The target is the flagellar and swarming motility protein from an unclassified Yonginvirus.

Target sequence: MSKQLFEVSEENGTKHSINAAHVVAVVDNGDKGSAIVFGFGGSLNVKESYRSVRGYVKKGLAVAGDTDAE

Starting antibody Fv, numbered sequentially along each chain: VH: QVQLVQSGAEVRKPGASVTVSCKTSGYTFTYGLIVWVRQAPGQGLEWMGVISPYDGNQYFAQKFKGRVTLTRDTSTSTVFMELSSLRSDDTAIYYCARLSFEFRDGTLVTKLEFWGQGTLVTVSS VL: DIVMTQSPLSLPVTPGEAASISCRSSQSLLDSGGTYLIDWYLQKPGQSPQLLIYLVSNRFTGVPHRFSGSGSGTEFTLKISRVEAEDVGVYYCMQRVNQSTFGQGTKVEIK

Predicted structure:
């Protein structure tokens, strides 16, 4: 099964590798980026835009689904 | 006024399934999350899972994986919780609650602040 | 799962008396962003739970200042400086670090 990981950064430069399957929401923070809400709990403010992170999550989830096709 | 109104009490036999609805109003349905929590008689609170009404993404406590399904209907602003393969120890009051989002100084703060009235599900033979 | 252990489980109080409820977690509640993810709820008799304190020490809107929260790491406390009759009910801590779990509850009642 392929990994569903994508990289994001906090405002202070700290990088995180995020599993798309753990994301239950992405919240738009305007010109300050976005926030990721995790299903297991908690959230993370990131520099990446709402649109970018939403795309990363969709791509990560699609990879998980595609591995079931073989 | 944010409101979460749940469906009425249910009685089921072991092995059956039950669905509890949670109709929301007073806020943008797709903004925020809906959390499900239950409380067995005379017992404490037990977190079950969460659904995003926006895209249907969901996450469950390990105890309930495989038995709980969360769905939503955006046209009625309603979330549904289905619990299958019922056992007598599933007898409980089931609550829906809204996890709200608020930015403070650019940082997301989440709060589980609005709760439905609860739905008693009784599982007995 | 993160186990949340509350003490005491039963707390009879005289009106005007202070009350203190502790909650211990089986592991740190610190999230990746540097915040402890723990909330406190009150469930009054016959009612749904209501939020009192979020993220350790923040009082929710409308919660009287007699309620305060504190703690770090694995140990957290809810204090009521002067208990009133309306404060009776069961108090729960809840962690939100991993799969959200509640403490067993502390029943506060007037003696």
């Amino acid at each position: 099964m392929s990994k569903q990981l994508f990289e994001v950064s906090e405002e202070n430069g700290t990088k995180h590798s995020i599993n798309a399957a753990h994301v239950v929401a992405v919240v738009d923070n305007g010109d300050k980026g976005s926030a990721i809400v995790f299903g297991f709990g908690g959230s993370l403010n990131v520099k990446e835009s709402y649109r970018s992170v939403r795309g990363y999550v969709k791509k990560g989830l699609a990879v998980a689904g595609d591995t079931d096709a073989e | 006024q944010v409101q979460l109104v749940q469906s009425g009490a249910e009685v089921r036999k072991p092995g059956a399934s039950v669905t509890v609805s949670c109709k929301t109003s007073g806020y943008t349905f797709t903004y925020g999350l809906i959390v499900w929590v239950r409380q067995a008689p005379g017992q404490g609170l037990e977190w079950m899972g969460v659904i995003s009404p926006y895209d249907g993404n969901q996450y469950f406590a390990q105890k309930f994986k495989g038995r709980v399904t969360l769905t939503r209907d955006t046209s009625t602003s309603t979330v549904f919780m289905e619990l299958s393969s019922l056992r007598s120890d599933d007898t409980a009051i089931y609550y829906c609650a809204r996890l709200s989002f608020e930015f403070r100084d650019g940082t997301l703060v989440t709060k589980l602040e609005f709760w439905g009235q609860g739905t008693l599900v009784t599982v007995s033979s | 799962d993160i186990v949340m252990t509350q003490s005491p489980l039963s707390l009879p109080v005289t009106p005007g008396e202070a009350a203190s409820i502790s909650c211990r977690s089986s592991q740190s509640l610190l999230d990746s962003g540097g915040t402890y993810l723990i909330d406190w709820y009150l469930q009054k008799p016959g009612q749904s739970p209501q939020l009192l304190i979020y993220l350790v020490s923040n009082r929710f809107t409308g919660v009287p200042h007699r309620f305060s929260g504190s703690g770090s790491g694995t140990e957290f406390t809810l204090k009521i400086s002067r208990v009133e009759a309306e404060d009776v009910g069961v108090y729960y801590c809840m962690q939100r670090v991993n799969q959200s779990t509640f403490g067993q509850g502390t029943k506060v009642e007037i003696k």

Every structure here is computed, and every binding outcome is inferred from those structures rather than measured.

## Candidate 1

Problem: Is predicted complex formation favoured or disfavoured by changing light-chain arginine 96 to glutamine?

Solution: Disfavoured, so the starting design remains the current lead. Both residues hydrogen-bond backbone to backbone from CDR-L3 to target Gly42. The losses lie in the heavy chain, where Tyr31, Gly106 and Leu108 give up contacts with target Val27, Asn29 and Asn45, respectively. Arginine may therefore support the pose indirectly.

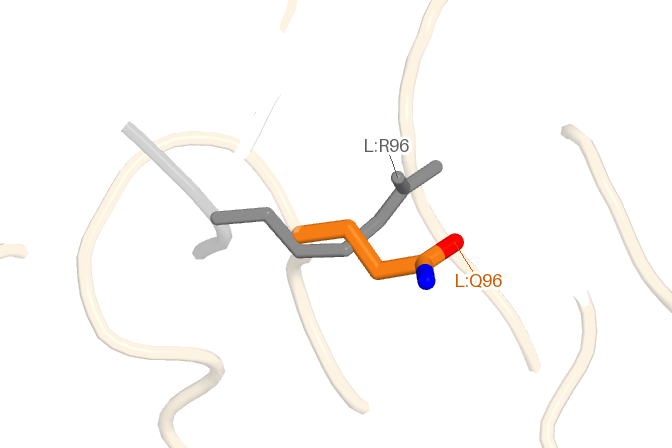
Light-chain arginine 96 to glutamine, with the old side chain gray and the new one orange; target residues, blue in close-ups, are too distant to appear here. Throughout, dashed lines are the polar contacts of just the one model drawn; a bond that most other predictions lack is treated as absent in the text.

## Candidate 2

Problem: True or false: changing heavy-chain leucine 112 to isoleucine, light-chain serine 32 to methionine and light-chain glutamine 99 to leucine alters predicted binding very little.

Solution: False; predicted binding improves, and this becomes the current lead. In CDR-L1, light-chain Ser32 only grazes the target, whereas methionine nestles against target His16, Phe38 and Leu44. Light-chain Leu99 keeps the backbone hydrogen bond to target Phe40 and adds packing there. Heavy-chain position 112 makes no lasting contact either way. Extra nonpolar contact plausibly explains the joint gain.

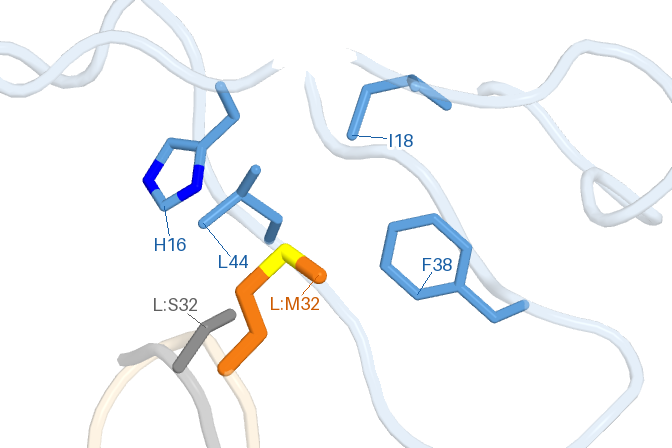
Light-chain serine 32 to methionine, beside target His16, Ile18, Phe38 and Leu44.

## Candidate 3

Problem: Characterise the predicted binding outcome of these heavy-chain edits: leucine 33 to histidine, asparagine 57 to valine, phenylalanine 103 to histidine and leucine 108 to tryptophan.

Solution: Greatly impaired binding, with no reliable pose. In the current lead, heavy-chain Leu33 and Asn57 meet target Val24, while Phe103 and Leu108 in CDR-H3 cover target Val27 and Ala35. Added polarity or bulk may disturb these nonpolar contacts, but no edit can be singled out.

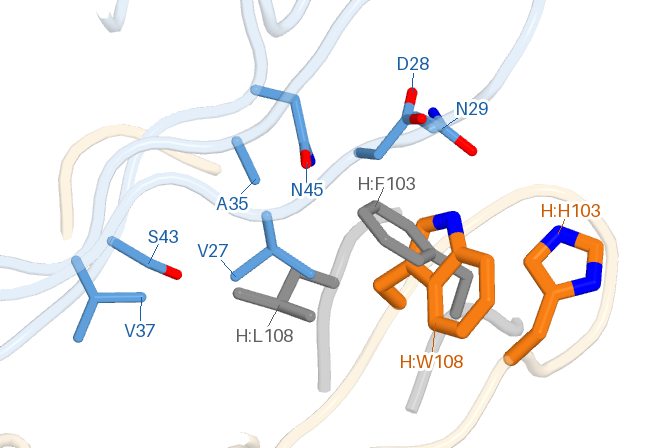
Heavy-chain leucine 108 to tryptophan and phenylalanine 103 to histidine, overlaid on the earlier pose near target Val27, Asn29 and Ala35.

## Candidate 4

Problem: In which direction do heavy-chain serine 52 to asparagine, light-chain arginine 96 to histidine and light-chain asparagine 98 to serine push predicted binding?

Solution: Sharply downward, and the antibody's placement becomes uncertain. In the current lead, heavy-chain Ser52 hydrogen-bonds to the backbone of target Val24, while both light-chain residues skim target Phe40. These contacts do not reveal the cause.

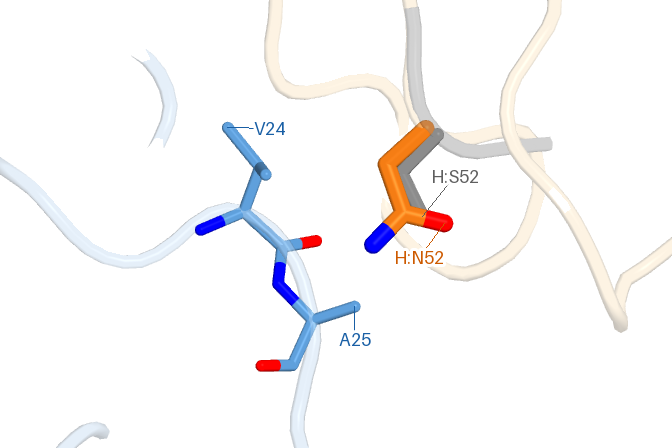
Heavy-chain serine 52 to asparagine, overlaid on the earlier pose beside target Val24 and Ala25.

## Candidate 5

Problem: Choose one label for the predicted effect of heavy-chain phenylalanine 101 to leucine: beneficial, detrimental or neutral.

Solution: Detrimental. This CDR-H3 ring spans target Ala25, Val27 and Val37, but leucine misses Ala25. Heavy-chain Tyr31 also leaves target Val27, and heavy-chain Gly106 loses its hydrogen bond to target Asn29. The patch seems to need the ring's breadth as well as its nonpolar character.

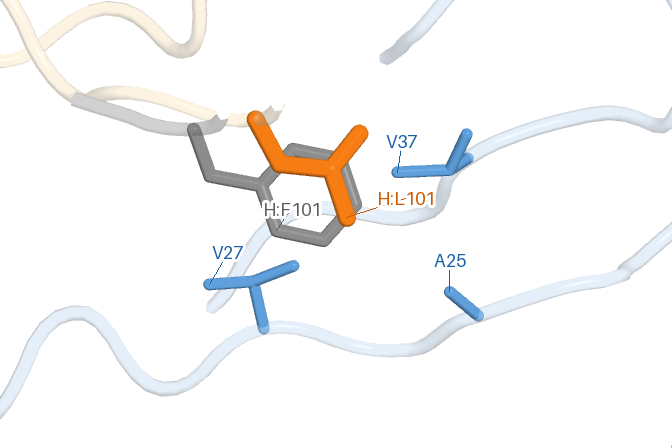
Heavy-chain phenylalanine 101 to leucine, beside target Ala25, Val27 and Val37.

## Candidate 6

Problem: The heavy-chain edits are tyrosine 59 to phenylalanine, phenylalanine 103 to leucine and leucine 108 to isoleucine, alongside light-chain leucine 37 to proline. In what direction, if any, would predicted binding move?

Solution: Far downward. Heavy-chain Phe103 lies across target Val27, Asp28, Asn29 and Ala35, whereas leucine merely brushes Asn29. Heavy-chain Phe59 and Ile108 preserve their predecessors' contacts, and light-chain Pro37 loses faint contact with target Gly41 and Gly42. The missing ring is a plausible cause, although proline could also distort CDR-L1.

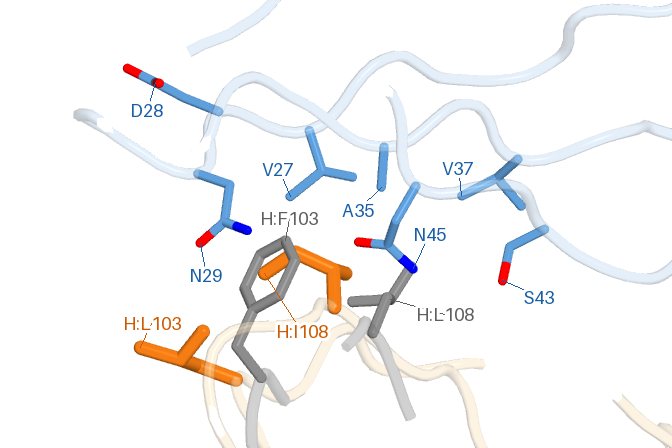
Heavy-chain leucine 108 to isoleucine and phenylalanine 103 to leucine, near target Val27, Asp28, Asn29 and Ala35.

## Candidate 7

Problem: Is predicted complex formation favoured or disfavoured by heavy-chain phenylalanine 101 to valine, phenylalanine 103 to glutamine and threonine 107 to tyrosine, plus light-chain leucine 99 to valine?

Solution: Strongly disfavoured, and no dependable pose emerges. Both CDR-H3 rings covering target Val27 are gone, which probably removes important packing. The edits beside target Asn45 and Phe40 may contribute too.

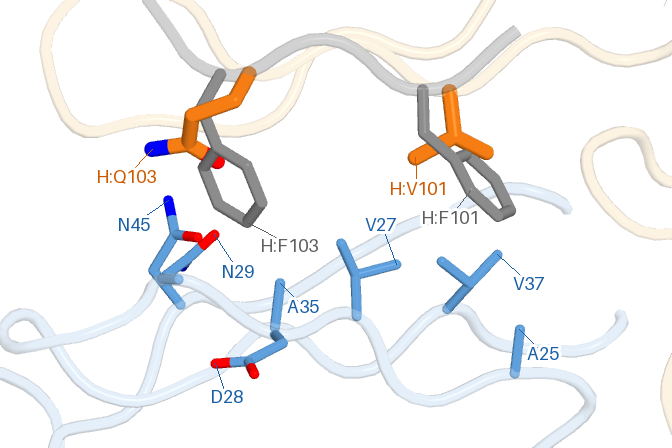
Heavy-chain phenylalanine 103 to glutamine and phenylalanine 101 to valine, near target Ala25, Val27, Ala35 and Val37.

## Candidate 8

Problem: True or false: heavy-chain leucine 33 to tryptophan and leucine 108 to phenylalanine, with light-chain valine 97 to phenylalanine and asparagine 98 to methionine, change predicted binding very little.

Solution: False; predicted binding deteriorates severely. The original residues sit against or near target Val24, Val27 and Phe40, and every replacement is larger. Crowding is a reasonable guess, though there is no trustworthy pose to check.

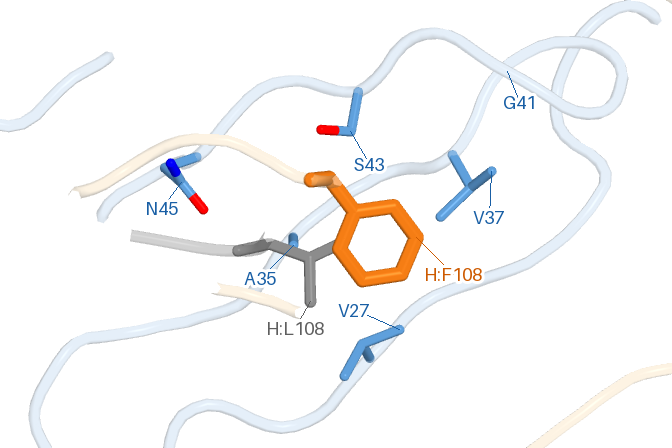
Heavy-chain leucine 108 to phenylalanine, near target Val27, Ala35 and Asn45.

## Candidate 9

Problem: Characterise the predicted binding outcome of heavy-chain serine 52 to tyrosine.

Solution: Improved binding, making this the current lead. In CDR-H2, tyrosine gives up serine's hydrogen bond to the target Val24 backbone but covers both Val24 and Ala25, and heavy-chain Asn57 now bonds to that backbone instead. Broader packing apparently outweighs lost contacts between heavy-chain Tyr54 and target Arg54, and between light-chain Asp31 and target Ser43.

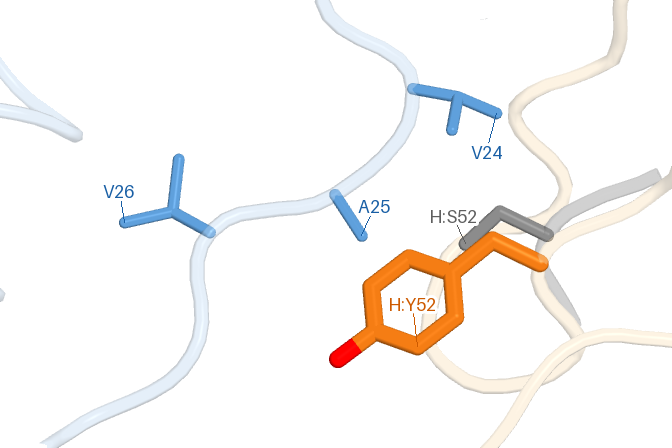
Heavy-chain serine 52 to tyrosine, beside target Val24, Ala25 and Val26.

## Candidate 10

Problem: In which direction does heavy-chain asparagine 57 to arginine push predicted binding?

Solution: Steeply downward. Asparagine rests on target Val24 and bonds to its backbone, while the longer arginine bonds to the backbone of target Ala21 and Val23. Although other contacts form, light-chain Arg96 and Leu99 lose their backbone bonds to target Gly42 and Phe40. Accommodating arginine may shift the antibody at the expense of CDR-L3.

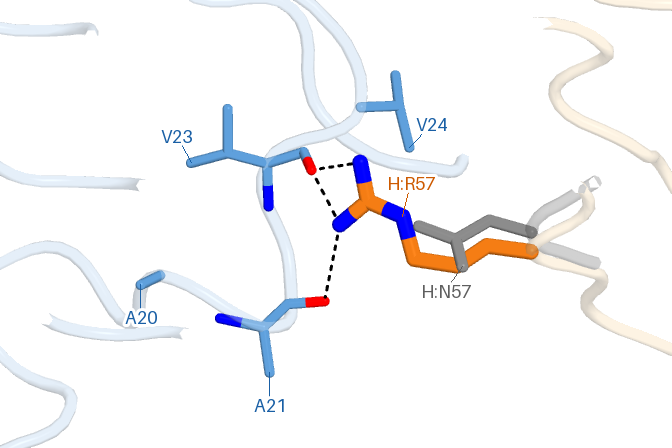
Heavy-chain asparagine 57 to arginine, with the old binder overlaid on the new pose near target Ala21, Val23 and Val24.

## Candidate 11

Problem: Choose one label for the predicted effect of light-chain methionine 32 to serine: beneficial, detrimental or neutral.

Solution: Detrimental. Packing against target His16, Ile18, Phe38 and Leu44 gives way to glancing contacts. This reversal isolates one edit from Candidate 2 and suggests that serine is too short and polar for this largely hydrophobic patch.

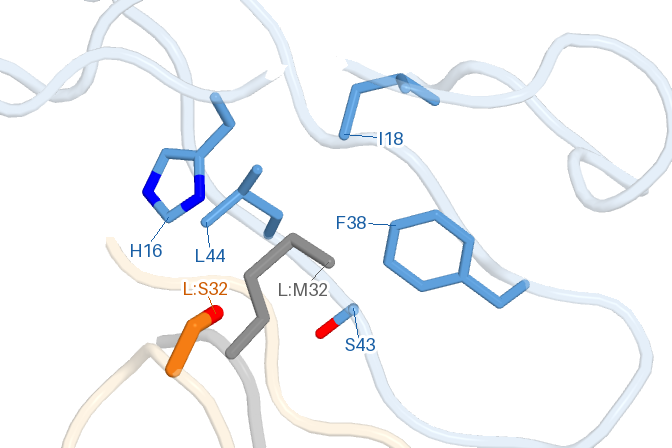
Light-chain methionine 32 to serine, beside target His16, Ile18, Phe38 and Leu44.

## Candidate 12

Problem: In what direction, if any, would heavy-chain leucine 33 to phenylalanine, asparagine 57 to tyrosine and phenylalanine 103 to histidine, plus light-chain methionine 32 to phenylalanine, move predicted binding?

Solution: Far downward, leaving the pose unresolved. Residues that cover target Val24, Val27 and Phe38 all change together. Rigid rings may fit poorly in place of flexible side chains, but the effects cannot be separated.

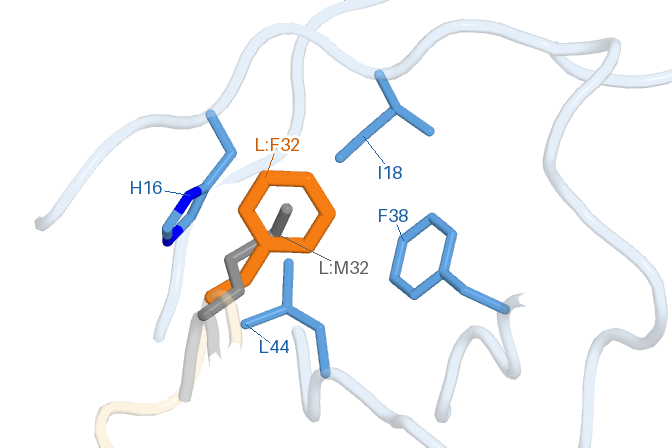
Light-chain methionine 32 to phenylalanine, beside target His16, Ile18, Phe38 and Leu44.

## Candidate 13

Problem: Is predicted complex formation favoured or disfavoured by heavy-chain tyrosine 59 to serine?

Solution: Disfavoured. The CDR-H2 ring lies against target Gly39 and Phe40, whereas serine scarcely reaches Phe40. Despite new CDR-H3 contacts, the light-chain backbone bonds to target Phe40 and Gly42 disappear. The ring probably helps seat this target loop against the antibody.

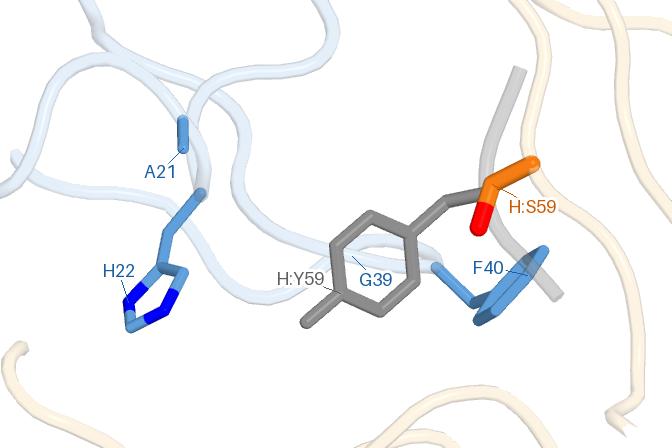
Heavy-chain tyrosine 59 to serine, near target His22, Gly39 and Phe40.

## Candidate 14

Problem: True or false: compared with the current lead, heavy-chain tyrosine 59 to arginine, with light-chain glycine 33 to methionine and arginine 96 to valine, changes predicted binding very little.

Solution: False; predicted binding deteriorates greatly, and no convincing pose results. Heavy-chain Tyr59 and light-chain Arg96 normally meet target Phe40 and Gly42. Replacing either alone is costly in Candidates 13 and 1, so both are suspects. The effect of methionine near target Leu44 is unknown.

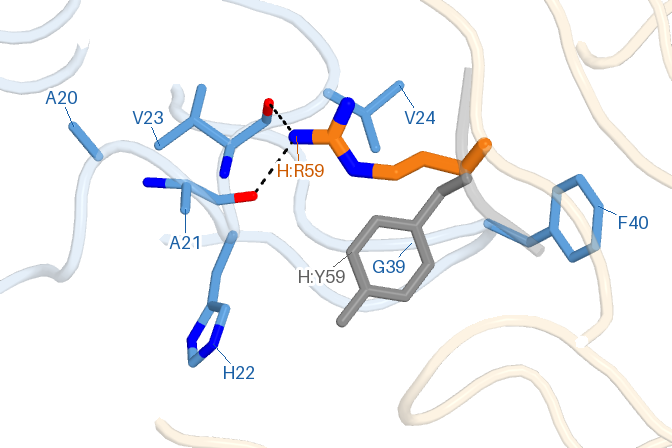
Heavy-chain tyrosine 59 to arginine, near target His22, Gly39 and Phe40.

## Candidate 15

Problem: Characterise the predicted binding outcome of heavy-chain threonine 110 to leucine, with light-chain glycine 33 to glutamine, asparagine 98 to glycine and serine 100 to threonine.

Solution: Improved binding, and all four edits enter the current lead. Heavy-chain Leu110 reaches target Val37 and Ser43, where threonine has no stable contact. Light-chain Gln33 turns a faint touch on target Leu44 into packing, and hydrogen-bonds to target Asn45 and the backbones of Ser43 and Asn45. Light-chain Thr100 bonds to the backbone of target Phe40, a residue that serine only skims, while light-chain position 98 stays marginal. Both nonpolar packing and backbone recognition may help, so no edit takes sole credit.

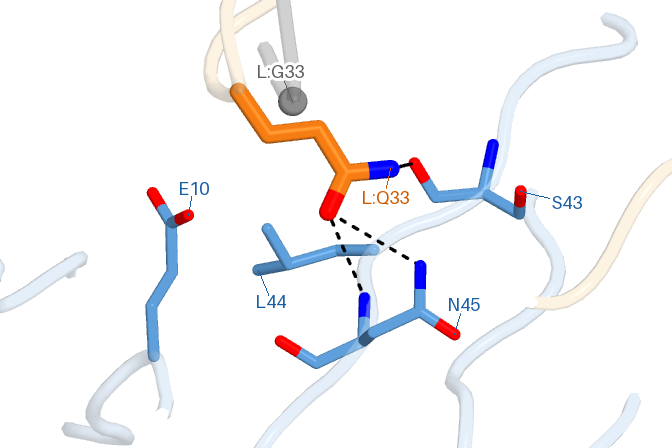
Light-chain glycine 33 to glutamine, beside target Ser43, Leu44 and Asn45.

## Candidate 16

Problem: In which direction does light-chain glutamine 33 to tyrosine push predicted binding?

Solution: Sharply downward. Tyrosine lies against target Leu44 and Asn45 and keeps the Asn45 backbone bond, but loses the bonds to the Ser43 backbone and Asn45 side chain. Heavy-chain Tyr59 also loses its bond to target His22. Glutamine's flexible amide, both donor and acceptor, seems to match this strand better than a rigid phenol.

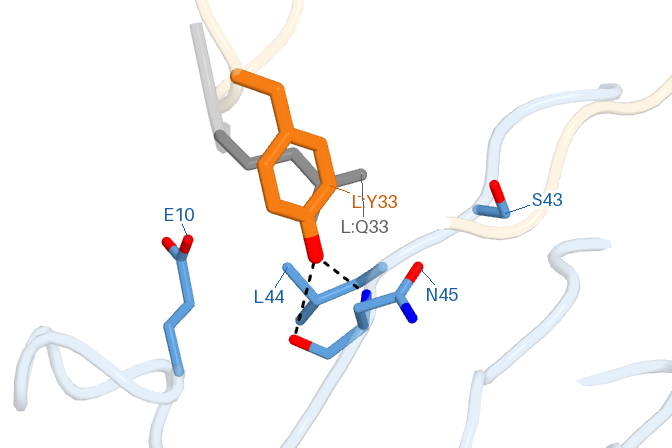
Light-chain glutamine 33 to tyrosine, beside target Ser43, Leu44 and Asn45.

## Candidate 17

Problem: Heavy-chain leucine 110 to glutamate joins light-chain methionine 32 to serine, arginine 96 to tyrosine and glycine 98 to serine. Is the predicted effect beneficial, detrimental or neutral?

Solution: Highly detrimental, with no credible pose. Glutamate brings charge to a position facing target Val37, the methionine covering target Phe38 is removed, and so is the arginine bonded to target Gly41 and Gly42. Several penalties may combine.

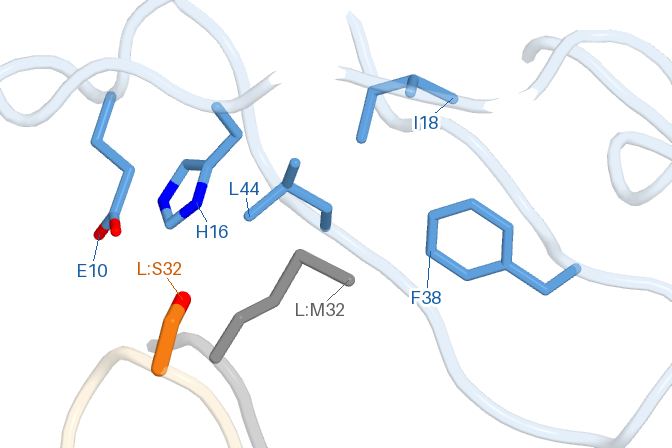
Light-chain methionine 32 to serine, overlaid on the earlier pose near target His16, Phe38 and Leu44.

## Candidate 18

Problem: In what direction, if any, would light-chain leucine 99 to methionine move predicted binding?

Solution: No direction; it stays about level, and the current lead keeps leucine. Methionine only brushes target Phe40, where leucine packs, suggesting that this particular contact contributes little.

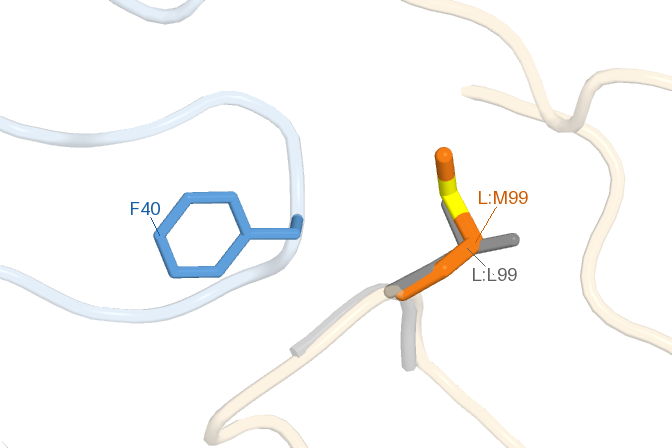
Light-chain leucine 99 to methionine, beside target Phe40.

## The design and its interface

Candidate 15 is the best overall, with far better predicted binding than the start. It carries heavy-chain Tyr52, Leu110 and Ile112, and light-chain Met32, Gln33, Gly98, Leu99 and Thr100.

Final sequence: VH: QVQLVQSGAEVRKPGASVTVSCKTSGYTFTYGLIVWVRQAPGQGLEWMGVIYPYDGNQYFAQKFKGRVTLTRDTSTSTVFMELSSLRSDDTAIYYCARLSFEFRDGTLVLKIEFWGQGTLVTVSS VL: DIVMTQSPLSLPVTPGEAASISCRSSQSLLDMQGTYLIDWYLQKPGQSPQLLIYLVSNRFTGVPHRFSGSGSGTEFTLKISRVEAEDVGVYYCMQRVGLTTFGQGTKVEIK

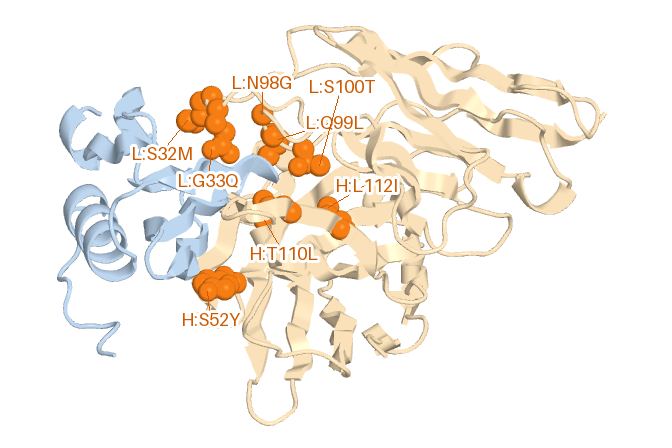
The whole final complex, with the target pale blue, the binder pale orange and side chains that differ from the start as orange spheres.

The predictions favour broad nonpolar coverage of the target strands bearing Val24, Ala25, Val27, Ala35 and Val37. Single edits support aromatic rings at heavy-chain positions 52 and 101, while the case for heavy-chain Leu33, Phe103, Leu108 and Leu110 rests on contacts and combined edits. They also favour heavy-chain Tyr59 against target Gly39 and Phe40, and a long hydrophobic side chain, light-chain Met32, against target Phe38 and Leu44.

Along the target's exposed backbone, the predictions favour amides at heavy-chain position 57 and light-chain position 33, with light-chain Arg96 and Thr100 bonding to target residues 40 to 42. They argue against shrinking the interface rings, swapping those amides for bulkier groups, or adding polarity or bulk at several established packing positions at once.